The target is an EF hand domain-containing protein from Nocardia.

Target sequence: MATGHNYEAIFRVYDTDDSGYLDRDELAAMLREFGATTGTDQFMTDLDLDRNGKLTYSEFAKLCDHLFTSEK

Starting nanobody, numbered sequentially along the chain: EVKLVESGGGLVQPGGSLRLSCAASGSGYLPVKMGWYRQTPGKQRDLVADILFGVLTEYGDSVKGRFTISRDNTKNTVYLQMNSLKPEDTAVYYCYGRDLRLRSYWGQGTQVTVSS

All structures and outcomes here are computed, and none has been tested by experiment.

## Positions 29 and 100

What happens if the binder's Tyr29 goes to Met and Leu100 to Gln? The variant underperforms the starting design in silico, and the start remains the template. Tyr29, in CDR1, lay against the target's Gly39 and hydrogen-bonded to its backbone, while Leu100, in CDR3, rested on the target's Leu31 and Phe43. The variant has no reliable pose, but a polar amide plausibly suits those greasy neighbours poorly.

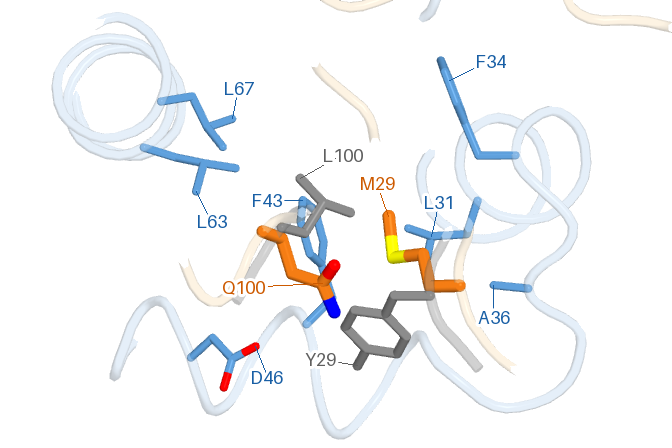
Tyr29 to Met and Leu100 to Gln near target Leu31 and Phe43, with old side chains gray, new ones orange and target residues blue. Here and below, any dashes link polar atoms that lie close in one sampled model; a bond that most other predictions lack is treated as absent in the text.

## Positions 100 and 103

How about Leu100 to Phe, with Arg103 to Glu? The predicted effect is positive, and this becomes the template. Phe100 keeps the target's Phe43 and trades Leu31 for Met30 and Leu63, while the binder's Gly28 gains hydrogen bonds to target Thr37. Neither residue at 103 makes a lasting contact, so a ring filling hydrophobic space is the likelier explanation, though untested alone.

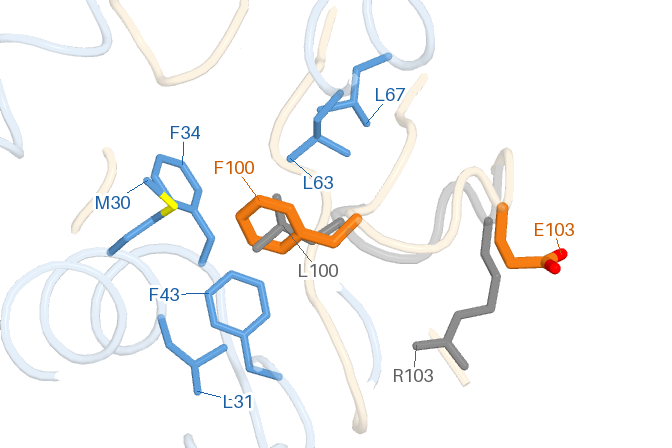
Leu100 to Phe and Arg103 to Glu, with target Met30, Phe43 and Leu63.

## Positions 101 and 102

Does CDR3 benefit from Arg101 to Leu and Leu102 to Trp? This variant ranks lower than the template. Arg101 formed a salt bridge with the target's Asp46, which leucine can only touch. Trp102 meets the same target residues as Leu102, His66 and Leu67, so suspicion falls on the lost charge pair.

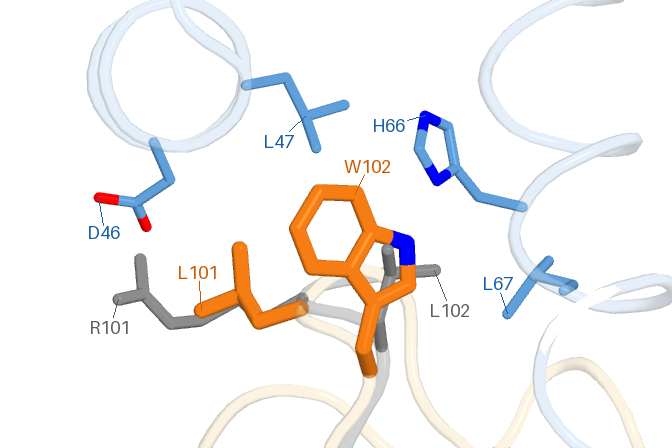
Arg101 to Leu and Leu102 to Trp, with target Asp46, His66 and Leu67.

## Positions 29 and 98

Suppose Tyr29 goes to Met and Arg98 to Lys? The modelled interaction gets weaker. In the template, Tyr29 touches the target's Leu31, Thr38 and Phe43 and hydrogen-bonds to Asp46; here Met29 reaches only Ala36. Lys98 lacks arginine's salt bridge to target Glu71, and the binder's Gly28 lets go of Thr37. Any of these losses could matter.

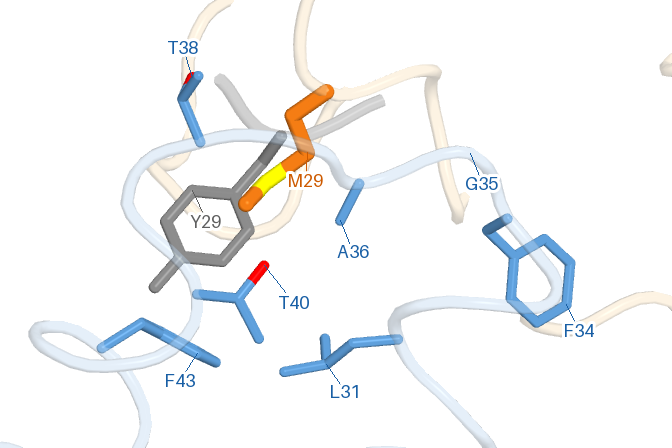
Tyr29 to Met, with target Leu31, Ala36, Thr38 and Phe43.

## Positions 29 and 30

Can CDR1 take Tyr29 to Gln and Leu30 to Arg? The pair scores below the template. Leu30 lay over the target's Gly35 and Ala36, with a main-chain hydrogen bond to Phe34. No dependable pose emerges, though polar replacements for it and the tyrosine ring may fit this largely nonpolar surface badly.

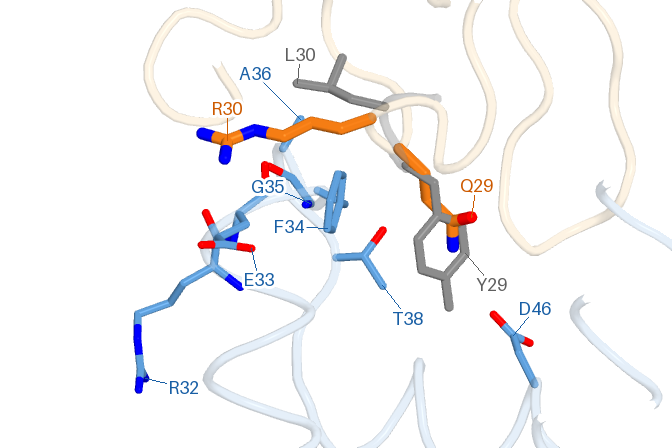
Tyr29 to Gln and Leu30 to Arg, laid onto the template's pose near target Phe34, Gly35, Ala36 and Asp46.

## Positions 26, 30, 98 and 100

What follows from Gly26 to Ala, Leu30 to Gln, Arg98 to Tyr and Phe100 to Leu? The variant ranks far lower, and cannot be placed with confidence. Gly26 only grazed the target, but Arg98 bonded to the target's Glu71 and the backbone of His66 and Thr69. Tyrosine cannot supply that charge, and positions 30 and 100 lose nonpolar bulk, so the blame cannot be divided.

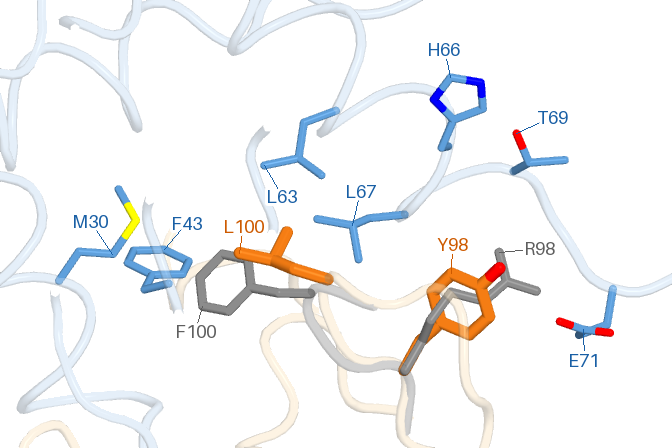
Arg98 to Tyr and Phe100 to Leu, laid onto the template's pose near target Phe43, Leu63, His66 and Glu71.

## Positions 27 and 101

And Ser27 to Tyr with Arg101 to His? The predicted effect is negative. Ser27 brushed the target's Ala36 and Thr37, and tyrosine finds no stable partner. His101, shorter than arginine and mostly neutral, touches target Asp46 without a salt bridge. As with leucine here, the missing positive charge may be the cost.

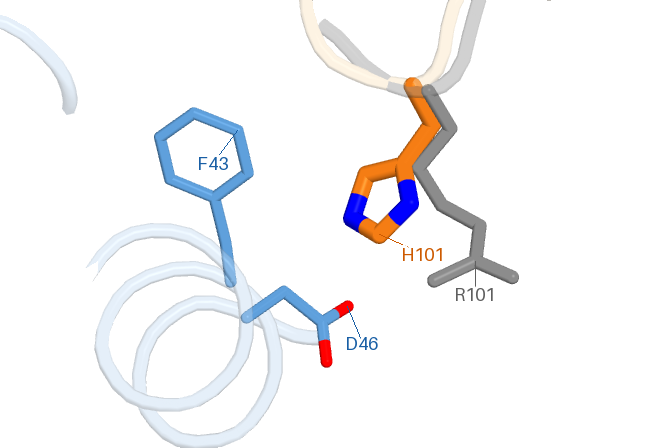
Arg101 to His, with target Phe43 and Asp46.

## Positions 30, 33, 98 and 102

Where do Leu30 to Gly, Lys33 to Leu, Arg98 to Lys and Leu102 to Trp lead? Together they outperform the template in silico and are all carried forward. Leu33 gives up lysine's hydrogen bonds to the target backbone and nestles against Leu67 and Phe68, a natural match for a hydrocarbon side chain. Lys98 loses the salt bridge but hydrogen-bonds to target Ser70 and the Glu71 backbone. Trp102 adds target Leu63, while Gly30 makes only glancing contact. Lys98 and Trp102 each appeared in a lower-ranked variant earlier, so their company seems to matter.

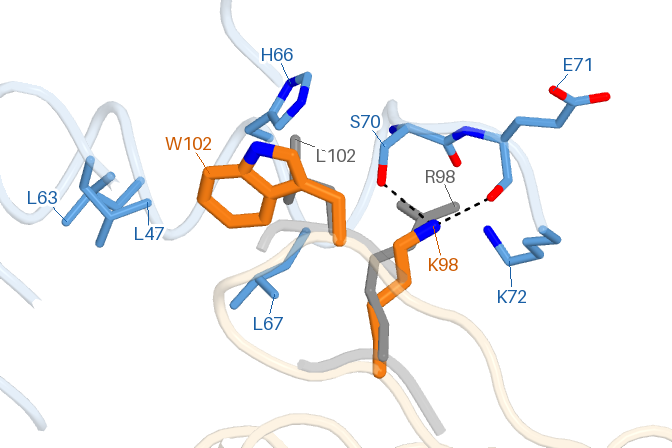
Arg98 to Lys and Leu102 to Trp, with target Leu63, His66, Leu67, Ser70 and Glu71.

## Positions 30 and 55

What do Gly30 to Ile and Val55 to Ser do? The modelled interaction gets much weaker, with no trustworthy pose. Val55, in CDR2, covered the target's Ala9 and Ile10, which a small polar serine would do poorly. Isoleucine, branched close to the backbone, might also strain CDR1 beside target Gly35 and Ala36.

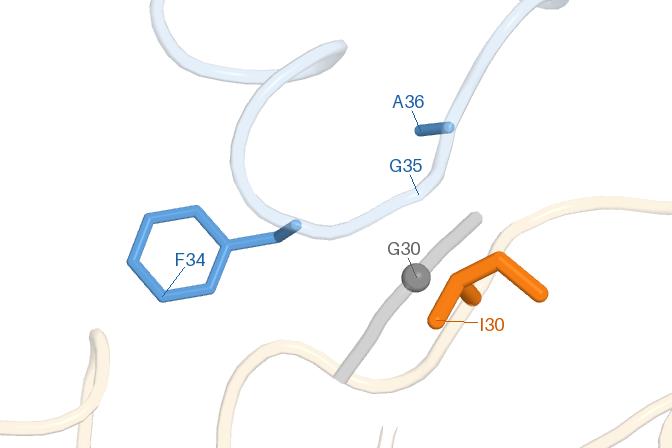
Gly30 to Ile, with target Phe34, Gly35 and Ala36.

## Positions 53 and 56

Can a ring move along CDR2, through Phe53 to Ser and Leu56 to Phe? This variant scores below the template. Phe53 sat among the target's Ile10, Met30, Phe34 and Phe60, and serine keeps only Phe34. Phe56 extends leucine's contacts with target His5 and Tyr7 to Asn6, Ile10 and Phe68, but that apparently cannot make up for vacating a hydrophobic pocket.

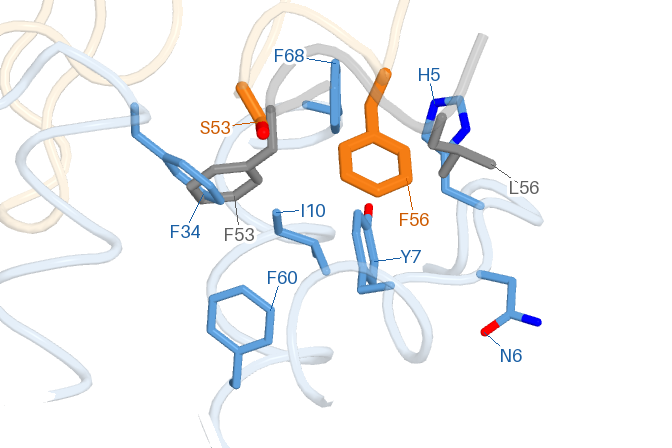
Phe53 to Ser and Leu56 to Phe, with target Tyr7, Ile10, Phe34, Phe60 and Phe68.

## Positions 29 and 52

How do Tyr29 to Trp and Leu52 to Tyr fare? They heavily underperform in silico, leaving the pose uncertain. Leu52 fitted among the target's Tyr7, Ile10, Cys64 and Phe68, where a larger ring with a hydroxyl may not fit. Tryptophan, meanwhile, lacks the hydroxyl that Tyr29 could offer target Asp46.

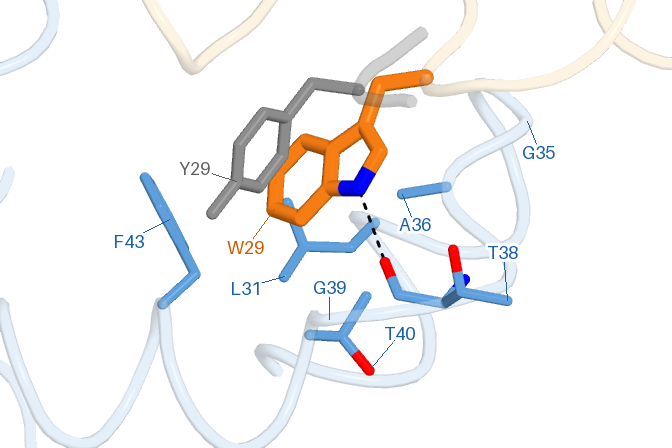
Tyr29 to Trp, with target Leu31, Thr38 and Phe43.

## Positions 33, 50, 54 and 99

What about Leu33 to Phe, Asp50 to Leu, Gly54 to Asn and Asp99 to Glu? The predicted effect is strongly negative. Only Leu33 had substantial contacts, with the target's Leu67 and Phe68; the others skimmed Phe68, Phe34 and Leu67, respectively. Crowding is conceivable, but without a reliable pose the contacts cannot explain the result.

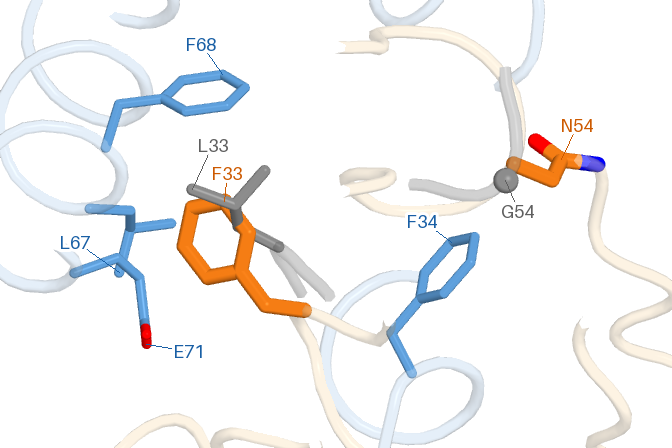
Leu33 to Phe and Gly54 to Asn, with target Phe34, Leu67 and Phe68.

## Positions 30 and 102

What if Gly30 returns to Leu and Trp102 to Leu? The variant ranks about level, and the template stays. Leu30 regains the target's Phe34 and Gly35, while Leu102 loses Leu63. These effects may cancel, or both may be small. Either way, the earlier gain appears to survive with just Leu33 and Lys98.

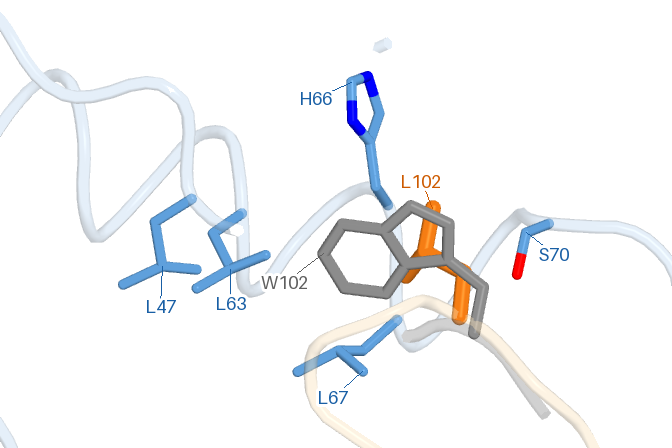
Trp102 to Leu, with target Leu63, His66 and Leu67.

## Positions 28, 33, 58 and 102

What comes of Gly28 to Thr, Leu33 to Lys, Glu58 to Asn and Trp102 to Gly? The modelled interaction gets weaker. Thr28 preserves the backbone hydrogen bonds to target Thr37, and position 58 had little contact to lose. However, Lys33 no longer rests on the target's Leu67, and Gly102 abandons Leu63 and His66 and scarcely reaches Leu67. Exposing that helix is a plausible cause.

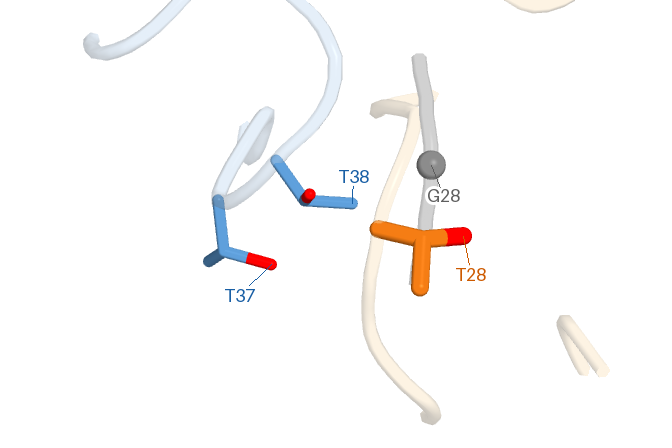
Gly28 to Thr, with target Thr37 and Thr38.

## Positions 29 and 33

How does CDR1 respond to Tyr29 to Asn and Leu33 to Pro? The variant scores far below the template and has no convincing pose. Asparagine is probably too short and polar to replace the ring against the target's Thr38 and Phe43. Proline removes leucine's reach toward target Leu67 and Phe68 and may distort the binder's backbone.

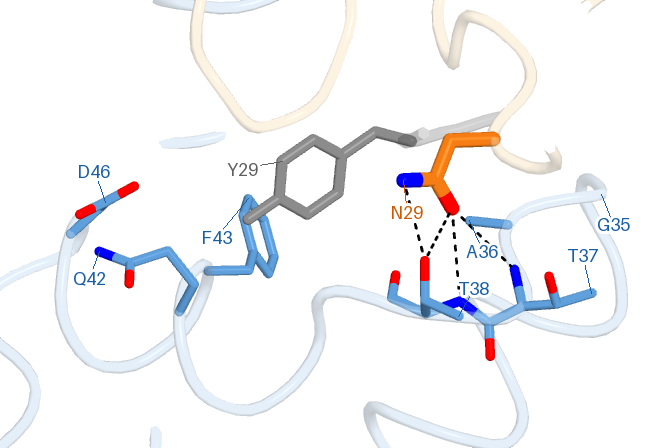
Tyr29 to Asn, with target Thr38, Phe43 and Asp46.

## Positions 29 and 54

What happens with Tyr29 to Met and Gly54 to Leu? The variant ranks higher and becomes the template. Met29 gives up the hydrogen bond to target Asp46 but settles against Leu31, Gly39, Thr40 and Phe43, and the backbones of binder residues 28 and 29 bond to target Thr38. Leu54 leans on the target's Phe34, which glycine hardly reached. Met29 appeared in lower-ranked variants before, so either its fit depends on the surrounding residues or Leu54 supplies the gain.

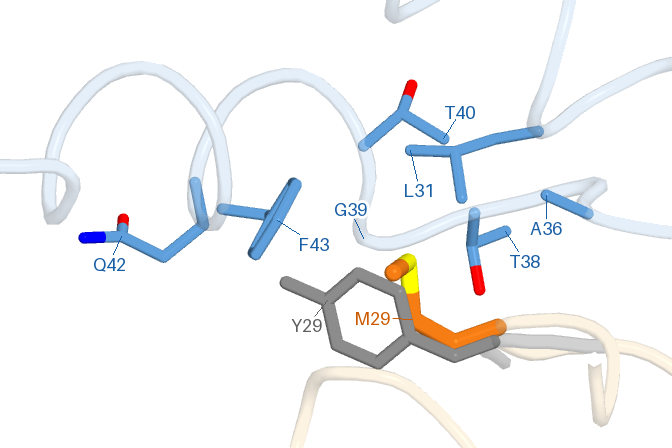
Tyr29 to Met, with target Leu31, Thr38, Gly39, Thr40 and Phe43.

## The resulting design and its target

This last variant is the best overall. It ranks far above the start in silico, with a moderately confident predicted interface.

Final sequence: EVKLVESGGGLVQPGGSLRLSCAASGSGMGPVLMGWYRQTPGKQRDLVADILFLVLTEYGDSVKGRFTISRDNTKNTVYLQMNSLKPEDTAVYYCYGKDFRWESYWGQGTQVTVSS

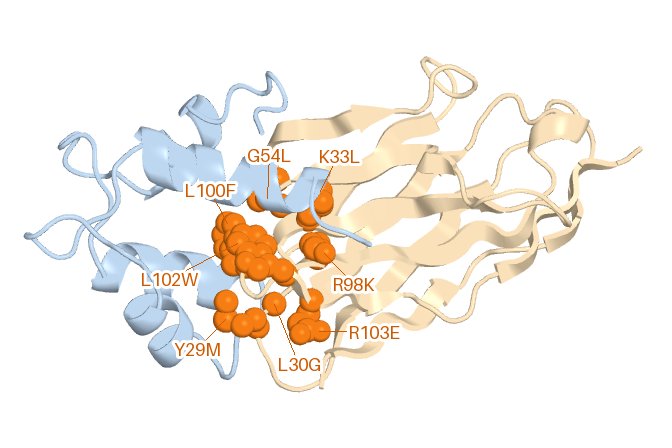
The final complex, with the target pale blue, the binder pale orange and side chains that differ from the start as orange spheres.

So what does this target want? The predictions favor hydrophobic coverage of its helices, though mutations always came in groups and individual roles remain inferences. In CDR2, that means Leu52 and Phe53 in the pocket lined by target Ile10, Phe34, Phe60 and Phe68, with nonpolar residues at binder positions 54 to 56. In CDR3, it means Phe100 against target Phe43 and Leu63, and Trp or Leu at 102 over His66 and Leu67. In CDR1, Leu33 covers target Leu67 and Phe68, while Met or Tyr at 29, depending on context, meets Phe43.

At the edges, the predictions favor backbone hydrogen bonds from the binder's CDR1 to target Thr37 and Thr38, Lys98 near target Ser70 and Glu71, and keeping Arg101, although its salt bridge to Asp46 is not evident in the final model. They disfavor variants with polar residues at binder positions 29, 53, 55 or 100, rings at 33 or 52, proline at 33, or glycine at 102.